Reading an antibody interface on acyl carrier protein

A tyrosine, the second of an adjacent pair on a helix, stands out among the acidic and aliphatic side chains of this site. The target is an acyl carrier protein from Enterobacteriaceae, and the binder is an antibody Fv. Every structure and binding outcome here comes from computation, with nothing measured.

Target: MRKIEQNVVGTVNNIIAQALCCDIEQVTKDKDMYYDLLADSLAMIDIFVALEQTYSIAYTEEDITKIERVEDIYHFVNVHI

Starting Fv: VH: QVQLVQSGAEVKKPGSSVKVSCKASGGTLSRSAVSWVRQAPGQGLEWMGWIKPSYDRTNYAQKFQGRVIITADESSNTAYMELNSLKSEDTAVYYCAKDAYIEIGGLPLLEPGIPAIWGQGTMVTVSS VL: DIVLTQTPLSLPVSLGDQASISCRSSQSLLDRNGRSYLHWYLQKPGQSPKLLIYKVSNRFSGVPDRFSGSGSGTDFTLKISRVEAEDLGVYFCSQTQNGTQHTFGAGTKLELK

In silico complex, binder last:
């Protein structure tokens, strides 16, 4: 399993904080996207669209439905860049 | 297609405890919260707390803090609610309910905090 | 805690009537994204609650389009355009706004005159 790059963490956290209108300090790897950060289904789509635009990558239905915690997004990005 | 089946009715004495089970079938318990809600006879609904089974995270309503324990066993696909130090005021039907997925653009996405799949309820009667 | 106040507590109707149920929140239900986590349930006698409307105005799967929800901030409304026999029961509003505190209104009983 590849190690997560530090700049991936920072960039993903900014994307999450902007989409959820929350303070970036709240975005830590172990936070649940839904139950800690209060993302809903539309916010999750917005995040993945932003990731596609930022990293020039694509996601599938399975990729988004597997996400529970912030670190799952780090791993998704790391695998696809 | 997920269904929640709860354990049977119980009659308890004051001061005792009850543990109600909630087994999921047709899907996994683990990825969304399971809430416990009770309803005293002829009364409204009262939220007790929830658990996110994937990593055993719980939140309890302040009224029940210290008396309720909500747990989940992923291997048996079952959530539990234990209520201690029972009083006659705890006589109620106890429901489990699971947040469900909503289809958006063909994607089944989680809508957190919105219980949509409910168990059949478990009557708990507390009497001397 | 956020208190939800429903009015009326009892709503007698004839089949085919339009019905309107109000839910008022003690605090604004509006997050930083403009989302309101206000939901509506129907409970028929002897049954578990069933989700009708989530996040103010979204019908849950299988809910007929005669049900509609509206409102913002502190004032929310459920409407039924033409009441059918299967619609009779107790309606609850519910809020899950901050994720860690859930509350219900006291209920509105929709019943035949």
């Amino acid at each position: 399993m590849r190690k997560i790059e530090q700049n991936v963490v920072g960039t993903v956290n900014n994307i999450i904080a902007q989409a959820l209108c929350c303070d970036i300090e709240q975005v830590t790897k172990d936070k649940d996207m839904y139950y800690d950060l209060l993302a809903d289904s539309l916010a999750m789509i917005d995040i993945f669209v932003a990731l596609e635009q930022t990293y020039s990558i694509a996601y599938t239905e399975e990729d988004i439905t597997k996400i529970e915690r912030v670190e799952d997004i780090y791993h998704f990005v790391n695998v696809h860049i | 297609q997920v269904q929640l089946v709860q354990s049977g009715a119980e009659v308890k004495k004051p001061g005792s405890s009850v543990k109600v089970s909630c087994k999921a079938s047709g899907g996994t318990l683990s990825r969304s919260a399971v809430s416990w809600v009770r309803q005293a006879p002829g009364q409204g609904l009262e939220w007790m707390g929830w658990i996110k089974p994937s990593y055993d995270r719980t939140n309890y309503a302040q009224k029940f803090q210290g008396r309720v324990i909500i747990t989940a066993d992923e291997s048996s696909n079952t959530a539990y609610m234990e209520l201690n130090s029972l009083k006659s005021e705890d006589t109620a039907v106890y429901y489990c309910a699971k947040d469900a997925y909503i289809e958006i653009g063909g994607l089944p996405l989680l809508e957190p905090g919105i219980p949509a799949i409910w168990g059949q309820g478990t009557m708990v009667t507390v009497s001397s | 805690d956020i208190v939800l106040t429903q009015t009326p507590l009892s709503l007698p109707v004839s089949l085919g009537d339009q019905a309107s149920i109000s839910c008022r929140s003690s605090q604004s239900l509006l997050d930083r994204n403009g989302r309101s986590y206000l939901h509506w349930y129907l409970q028929k006698p002897g049954q578990s609650p069933k989700l009708l409307i989530y996040k103010v105005s979204n019908r849950f799967s299988g809910v007929p389009d005669r049900f509609s929800g509206s409102g913002s901030g502190t004032d929310f409304t459920l409407k039924i355009s033409r009441v059918e026999a299967e619609d009779l029961g107790v309606y609850f509003c519910s809020q899950t706004q901050n994720g860690t505190q859930h509350t219900f209104g006291a209920g509105t009983k929709l019943e035949l005159k």

HC and LC mark the binder's heavy and light chains, each numbered sequentially rather than by an antibody scheme. The template is the best design so far, initially the starting Fv.

Trial 1. If the binder takes on HC I102V + L107F, its engagement with the target will likely be enhanced. Both sit in CDR-H3. HC I102 has no consistent contact, and valine only grazes target S41. HC L107 rests on target E61, while phenylalanine covers both E61 and E62, and HC L109 also reaches E61. A broad ring plausibly suits the methylene stems of these glutamates, but neither replacement is tested alone. Both enter the template.

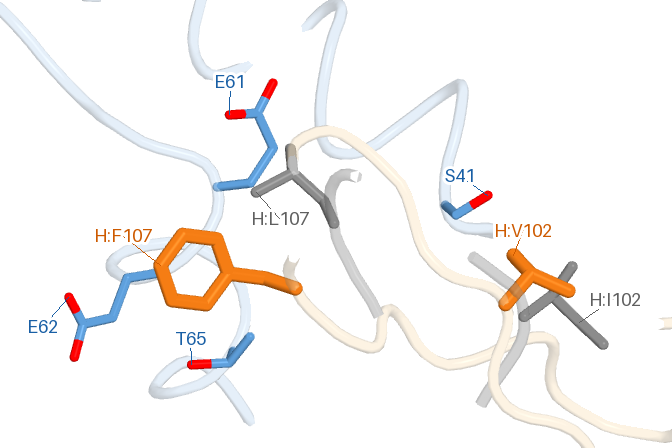
HC L107F and I102V near target S41, E61, E62 and T65, with old side chains gray, new ones orange and target residues blue. These views use one predicted model apiece and draw its polar contacts as dashes; the description keeps to bonds found in a majority of the models.

Trial 2. Status of HC Y55F: predicted affinity is sharply diminished versus the template. This CDR-H2 tyrosine lies against target loop residues E68 and R69 and hydrogen bonds to R69. Phenylalanine yields no reliable pose, so its contacts cannot be read. Since only the hydroxyl is removed, I infer that this charged loop prefers a ring with a polar group.

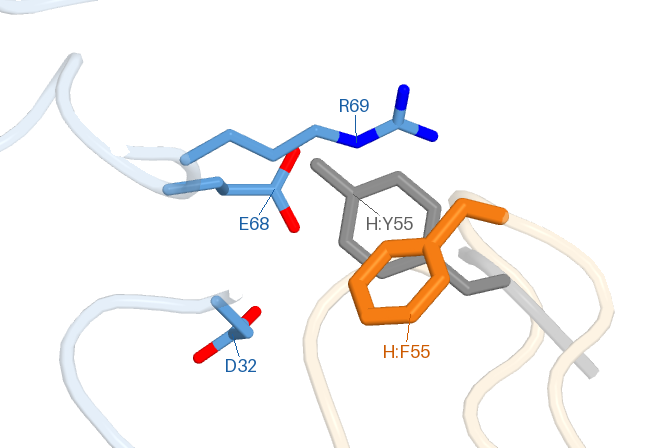
HC Y55F with target D32, E68 and R69.

Trial 3. Carrying HC L109Q, the modelled complex appears far less stable than the template. The CDR-H3 leucine nestles among target S41, I45, E61 and I64. Glutamine keeps the I64 contact and hydrogen bonds to the E61 backbone, but lets go of S41 and I45. One hydrogen bond is probably poor compensation for losing a nonpolar fit between two isoleucines.

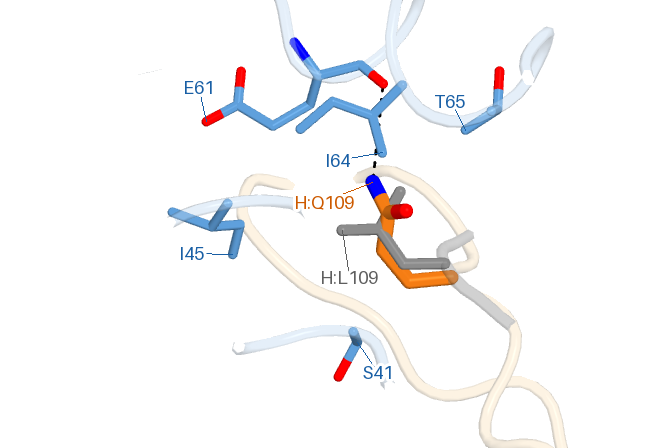
HC L109Q among target S41, I45, E61, I64 and T65.

Trial 4. With HC A33V + E111D, predicted binding weakens greatly. HC A33, in CDR-H1, touches target Y35 and hydrogen bonds to it through the backbone. HC E111, in CDR-H3, hydrogen bonds to target S41 despite the nearby negative charge of D40. The variant has no dependable pose. Valine might crowd the tyrosine, or the shorter aspartate might miss the serine, and this pairing cannot separate the two.

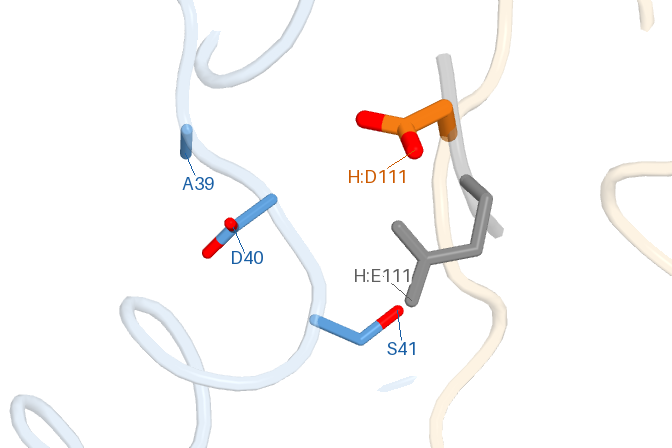
HC E111D beside target A39, D40 and S41.

Trial 5. Give the binder LC D31R and its engagement will likely be enhanced. The CDR-L1 aspartate has no lasting contact, whereas arginine lies along target L38 and hydrogen bonds to its backbone. Next door, LC R32 gains a salt bridge to target D23. Longer reach and a positive charge facing an acidic protein could both contribute. The replacement joins the template.

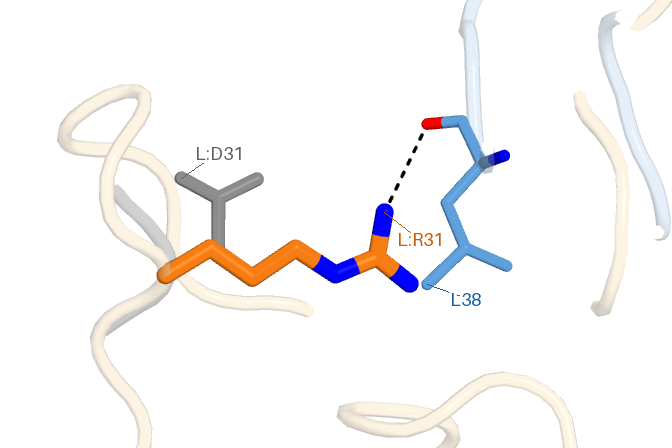
LC D31R next to target L38.

Trial 6. Status of HC S32V: predicted affinity is about that of the template. Serine and valine alike only brush target Y35 from CDR-H1, which may be why the change in polarity matters little. New contacts from HC K52 to target D32 and from LC N33 to target C21 bring no clear advantage, and the serine stays.

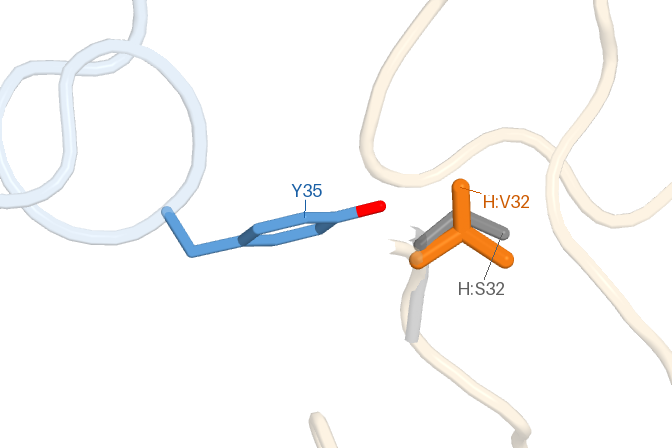
HC S32V near target Y35.

Trial 7. Carrying LC R35N, the complex appears much less stable in the prediction. This CDR-L1 arginine forms a salt bridge with target D40 and leans on L42. Short, neutral asparagine scarcely reaches D40. Contacts also shuffle in CDR-H3: HC I104 and L109 leave target I45, while HC F107 moves from E62 to I45. The salt bridge may therefore help position the binder beyond its own loop.

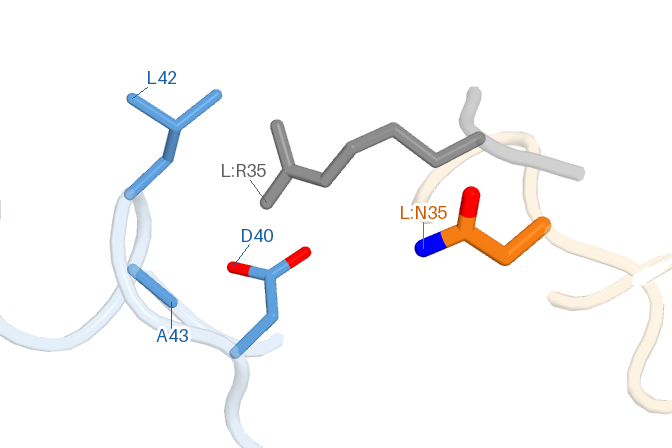
LC R35N with target D40, L42 and A43.

Trial 8. With LC R31K, predicted binding holds steady. Lysine gives up arginine's backbone hydrogen bond to target L38 and only skims that residue. This suggests that the benefit in trial 5 owes more to positive charge, or to removing the aspartate, than to that particular bond. The template keeps arginine.

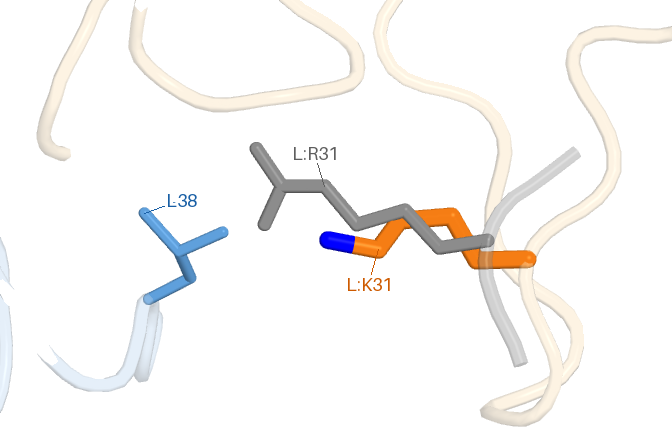
LC R31K beside target L38.

Trial 9. If the binder takes on HC L109R, its engagement will likely be impaired. Arginine preserves leucine's contacts with target S41, I45 and I64 and adds a salt bridge to E61, although HC F107 loses target E62. Its long stem may imitate leucine better than glutamine does, consistent with the smaller setback. Still, both results suggest that a polar tip is costly in this partly hydrophobic spot.

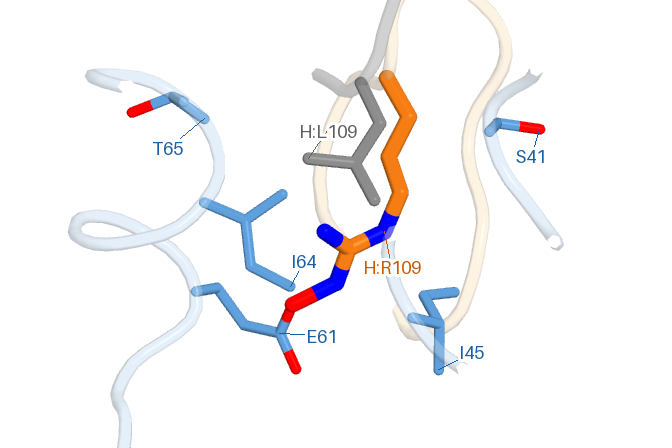
HC L109R among target S41, I45, E61, I64 and T65.

Trial 10. Status of HC Y55W: computed affinity is essentially retained. In the current template, the tyrosine contacts target D32 and R69. Tryptophan lies against E68 and R69 and hydrogen bonds to E68, while HC R31 picks up a bond to the target K66 backbone. Tyrosine and tryptophan both offer a hydrogen bond donor that phenylalanine lacks, which fits trial 2, though the tyrosine's own bond is not seen in every model. Tyrosine remains.

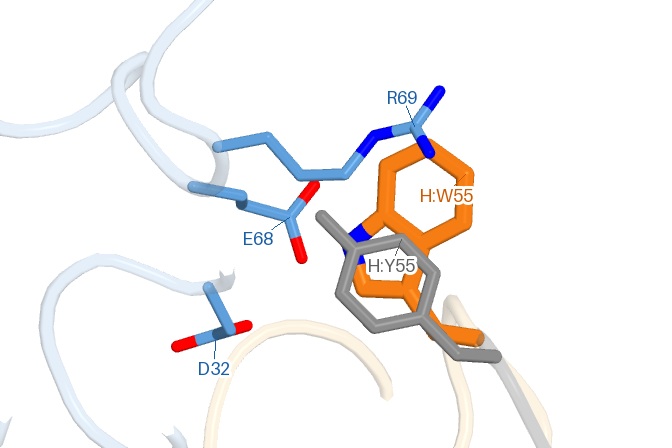
HC Y55W with target D32, E68 and R69.

Trial 11. Carrying HC W50I, the modelled complex appears far less stable than the template. Isoleucine still touches target Y35 from CDR-H2, as tryptophan does, but the binder shifts. HC A33 and D99 both lose their hydrogen bonds to Y35, and HC I104 leaves target I45. New contacts, including a bond from HC Y101 to target Y34, do not make up the difference. The large indole probably holds Y35 where its polar partners can reach it.

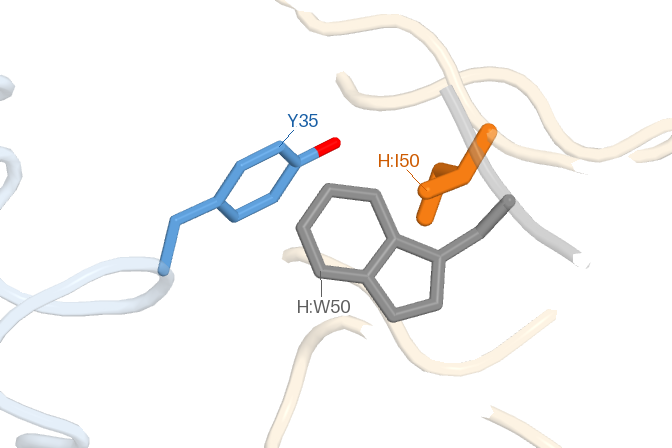
HC W50I against target Y35.

Trial 12. With HC I104F, binding is expected to stay about level. The CDR-H3 isoleucine packs against target I45, whereas phenylalanine makes only glancing contact with L42 and E61. LC N33 again reaches target C21. The I45 contact from this position looks dispensable, perhaps because HC L109 also covers that residue. Isoleucine is kept.

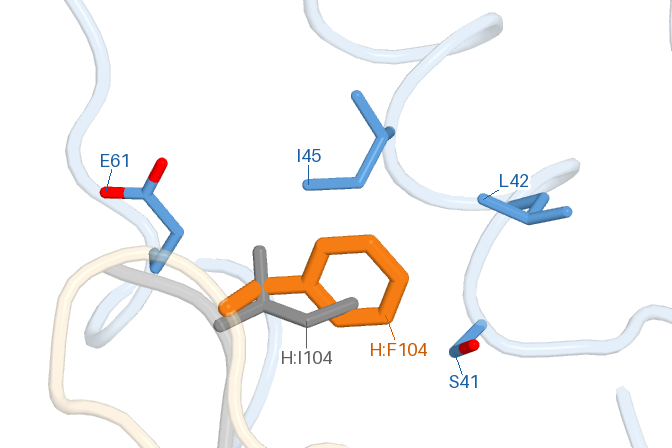
HC I104F near target S41, L42, I45 and E61.

Trial 13. If the binder takes on HC A33I + LC R35Y, its engagement will likely be severely impaired. HC I33 still touches target Y35 but lacks alanine's backbone hydrogen bond, and HC L110 loses Y35 too. LC Y35 hardly meets target D40, leaving neither the salt bridge nor the L42 contact, and LC R31 loses its bond to target L38. Trial 7 makes the missing arginine a reasonable suspect. Bulk at HC 33 may also hurt, but it is never tested alone.

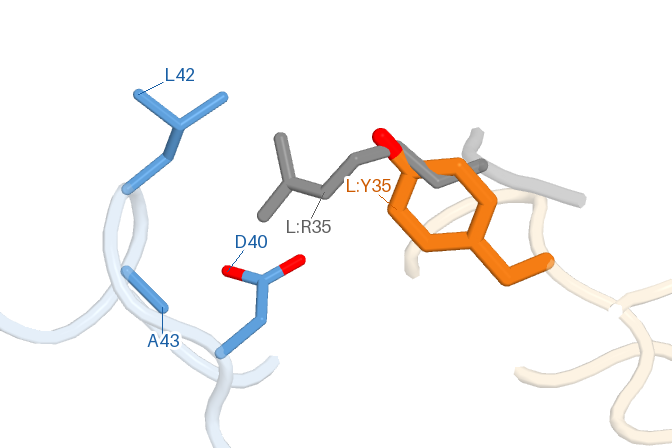
LC R35Y with target D40, L42 and A43.

Trial 14. Status of HC V102W + F107Y: predicted affinity falls far below the template's. Where valine grazes target S41, tryptophan contacts Y34 and hydrogen bonds to Y35. HC Y107 has no stable contact, giving up phenylalanine's cover of target E61 and E62. The binder sits differently, and HC A33, I104 and L109 lose their links to target Y35, I45 and S41, respectively. Either the added bulk or the new hydroxyl could be responsible.

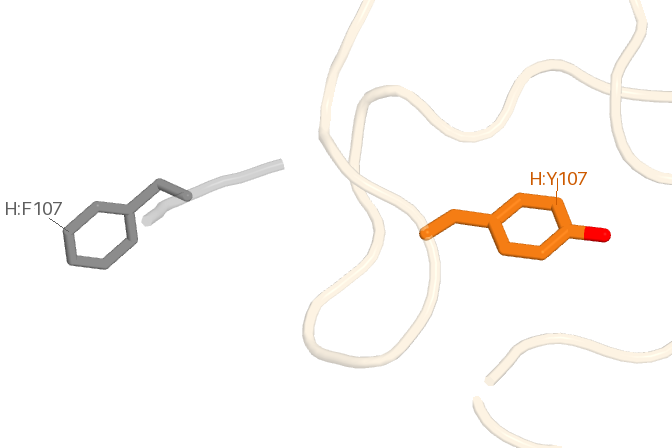
HC F107Y, with the old binder laid onto the new pose and no target residue close enough to draw.

Trial 15. Carrying HC G113F, the complex appears more stable than the template in the prediction. The CDR-H3 glycine makes only marginal contact with target Y35, while phenylalanine packs against both Y35 and L38. The ring seems to fill vacant space, adding nonpolar contact while the hydrogen bonds to Y35 persist. This replacement is carried forward.

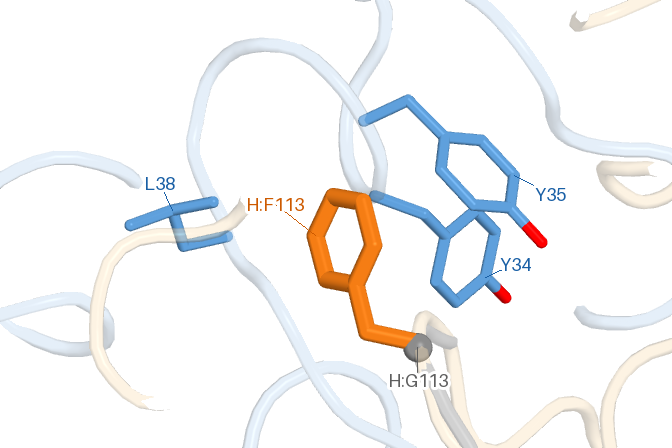
HC G113F beside target Y34, Y35 and L38.

The best design overall combines HC I102V + L107F + G113F with LC D31R. It is predicted to bind far better than the starting Fv, with a confidently modelled interface.

Final Fv: VH: QVQLVQSGAEVKKPGSSVKVSCKASGGTLSRSAVSWVRQAPGQGLEWMGWIKPSYDRTNYAQKFQGRVIITADESSNTAYMELNSLKSEDTAVYYCAKDAYVEIGGFPLLEPFIPAIWGQGTMVTVSS VL: DIVLTQTPLSLPVSLGDQASISCRSSQSLLRRNGRSYLHWYLQKPGQSPKLLIYKVSNRFSGVPDRFSGSGSGTDFTLKISRVEAEDLGVYFCSQTQNGTQHTFGAGTKLELK

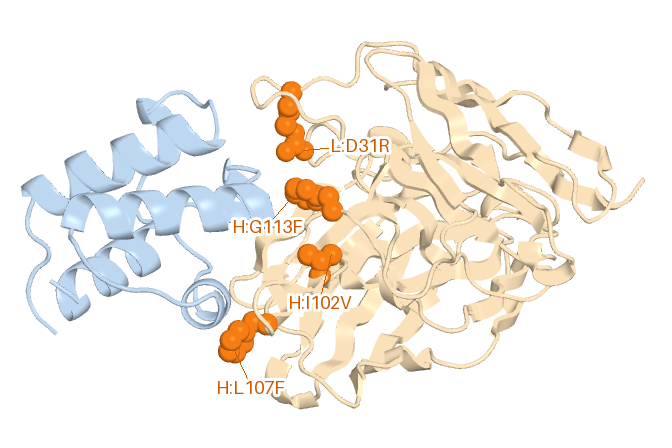
The whole final complex, with the target pale blue, the binder pale orange and side chains that differ from the start as orange spheres.

The predictions favor a binder that encloses target Y35, with large aromatics at HC 50 and 113 and hydrogen bonds from the HC A33 backbone and HC D99. They favor leucine at HC 109 against target I45 and I64, and phenylalanine at HC 107 over E61 and E62, the latter supported only together with HC V102. Near target E68 and R69, HC 55 does best with a ring that can donate a hydrogen bond.

The models also favor positive charge in CDR-L1: arginine at LC 35 for target D40, and arginine or lysine at LC 31. HC K52, HC R57 and LC K55 supply further salt bridges, though none is varied here. HC 32 and 104 tolerate the replacements tried.

The predictions argue against polar side chains at HC 109, phenylalanine at HC 55, shrinking HC W50 and neutralizing LC R35. Treat larger residues at HC 33 and the HC V102W + F107Y pair with caution, since the evidence against them comes only from combined replacements.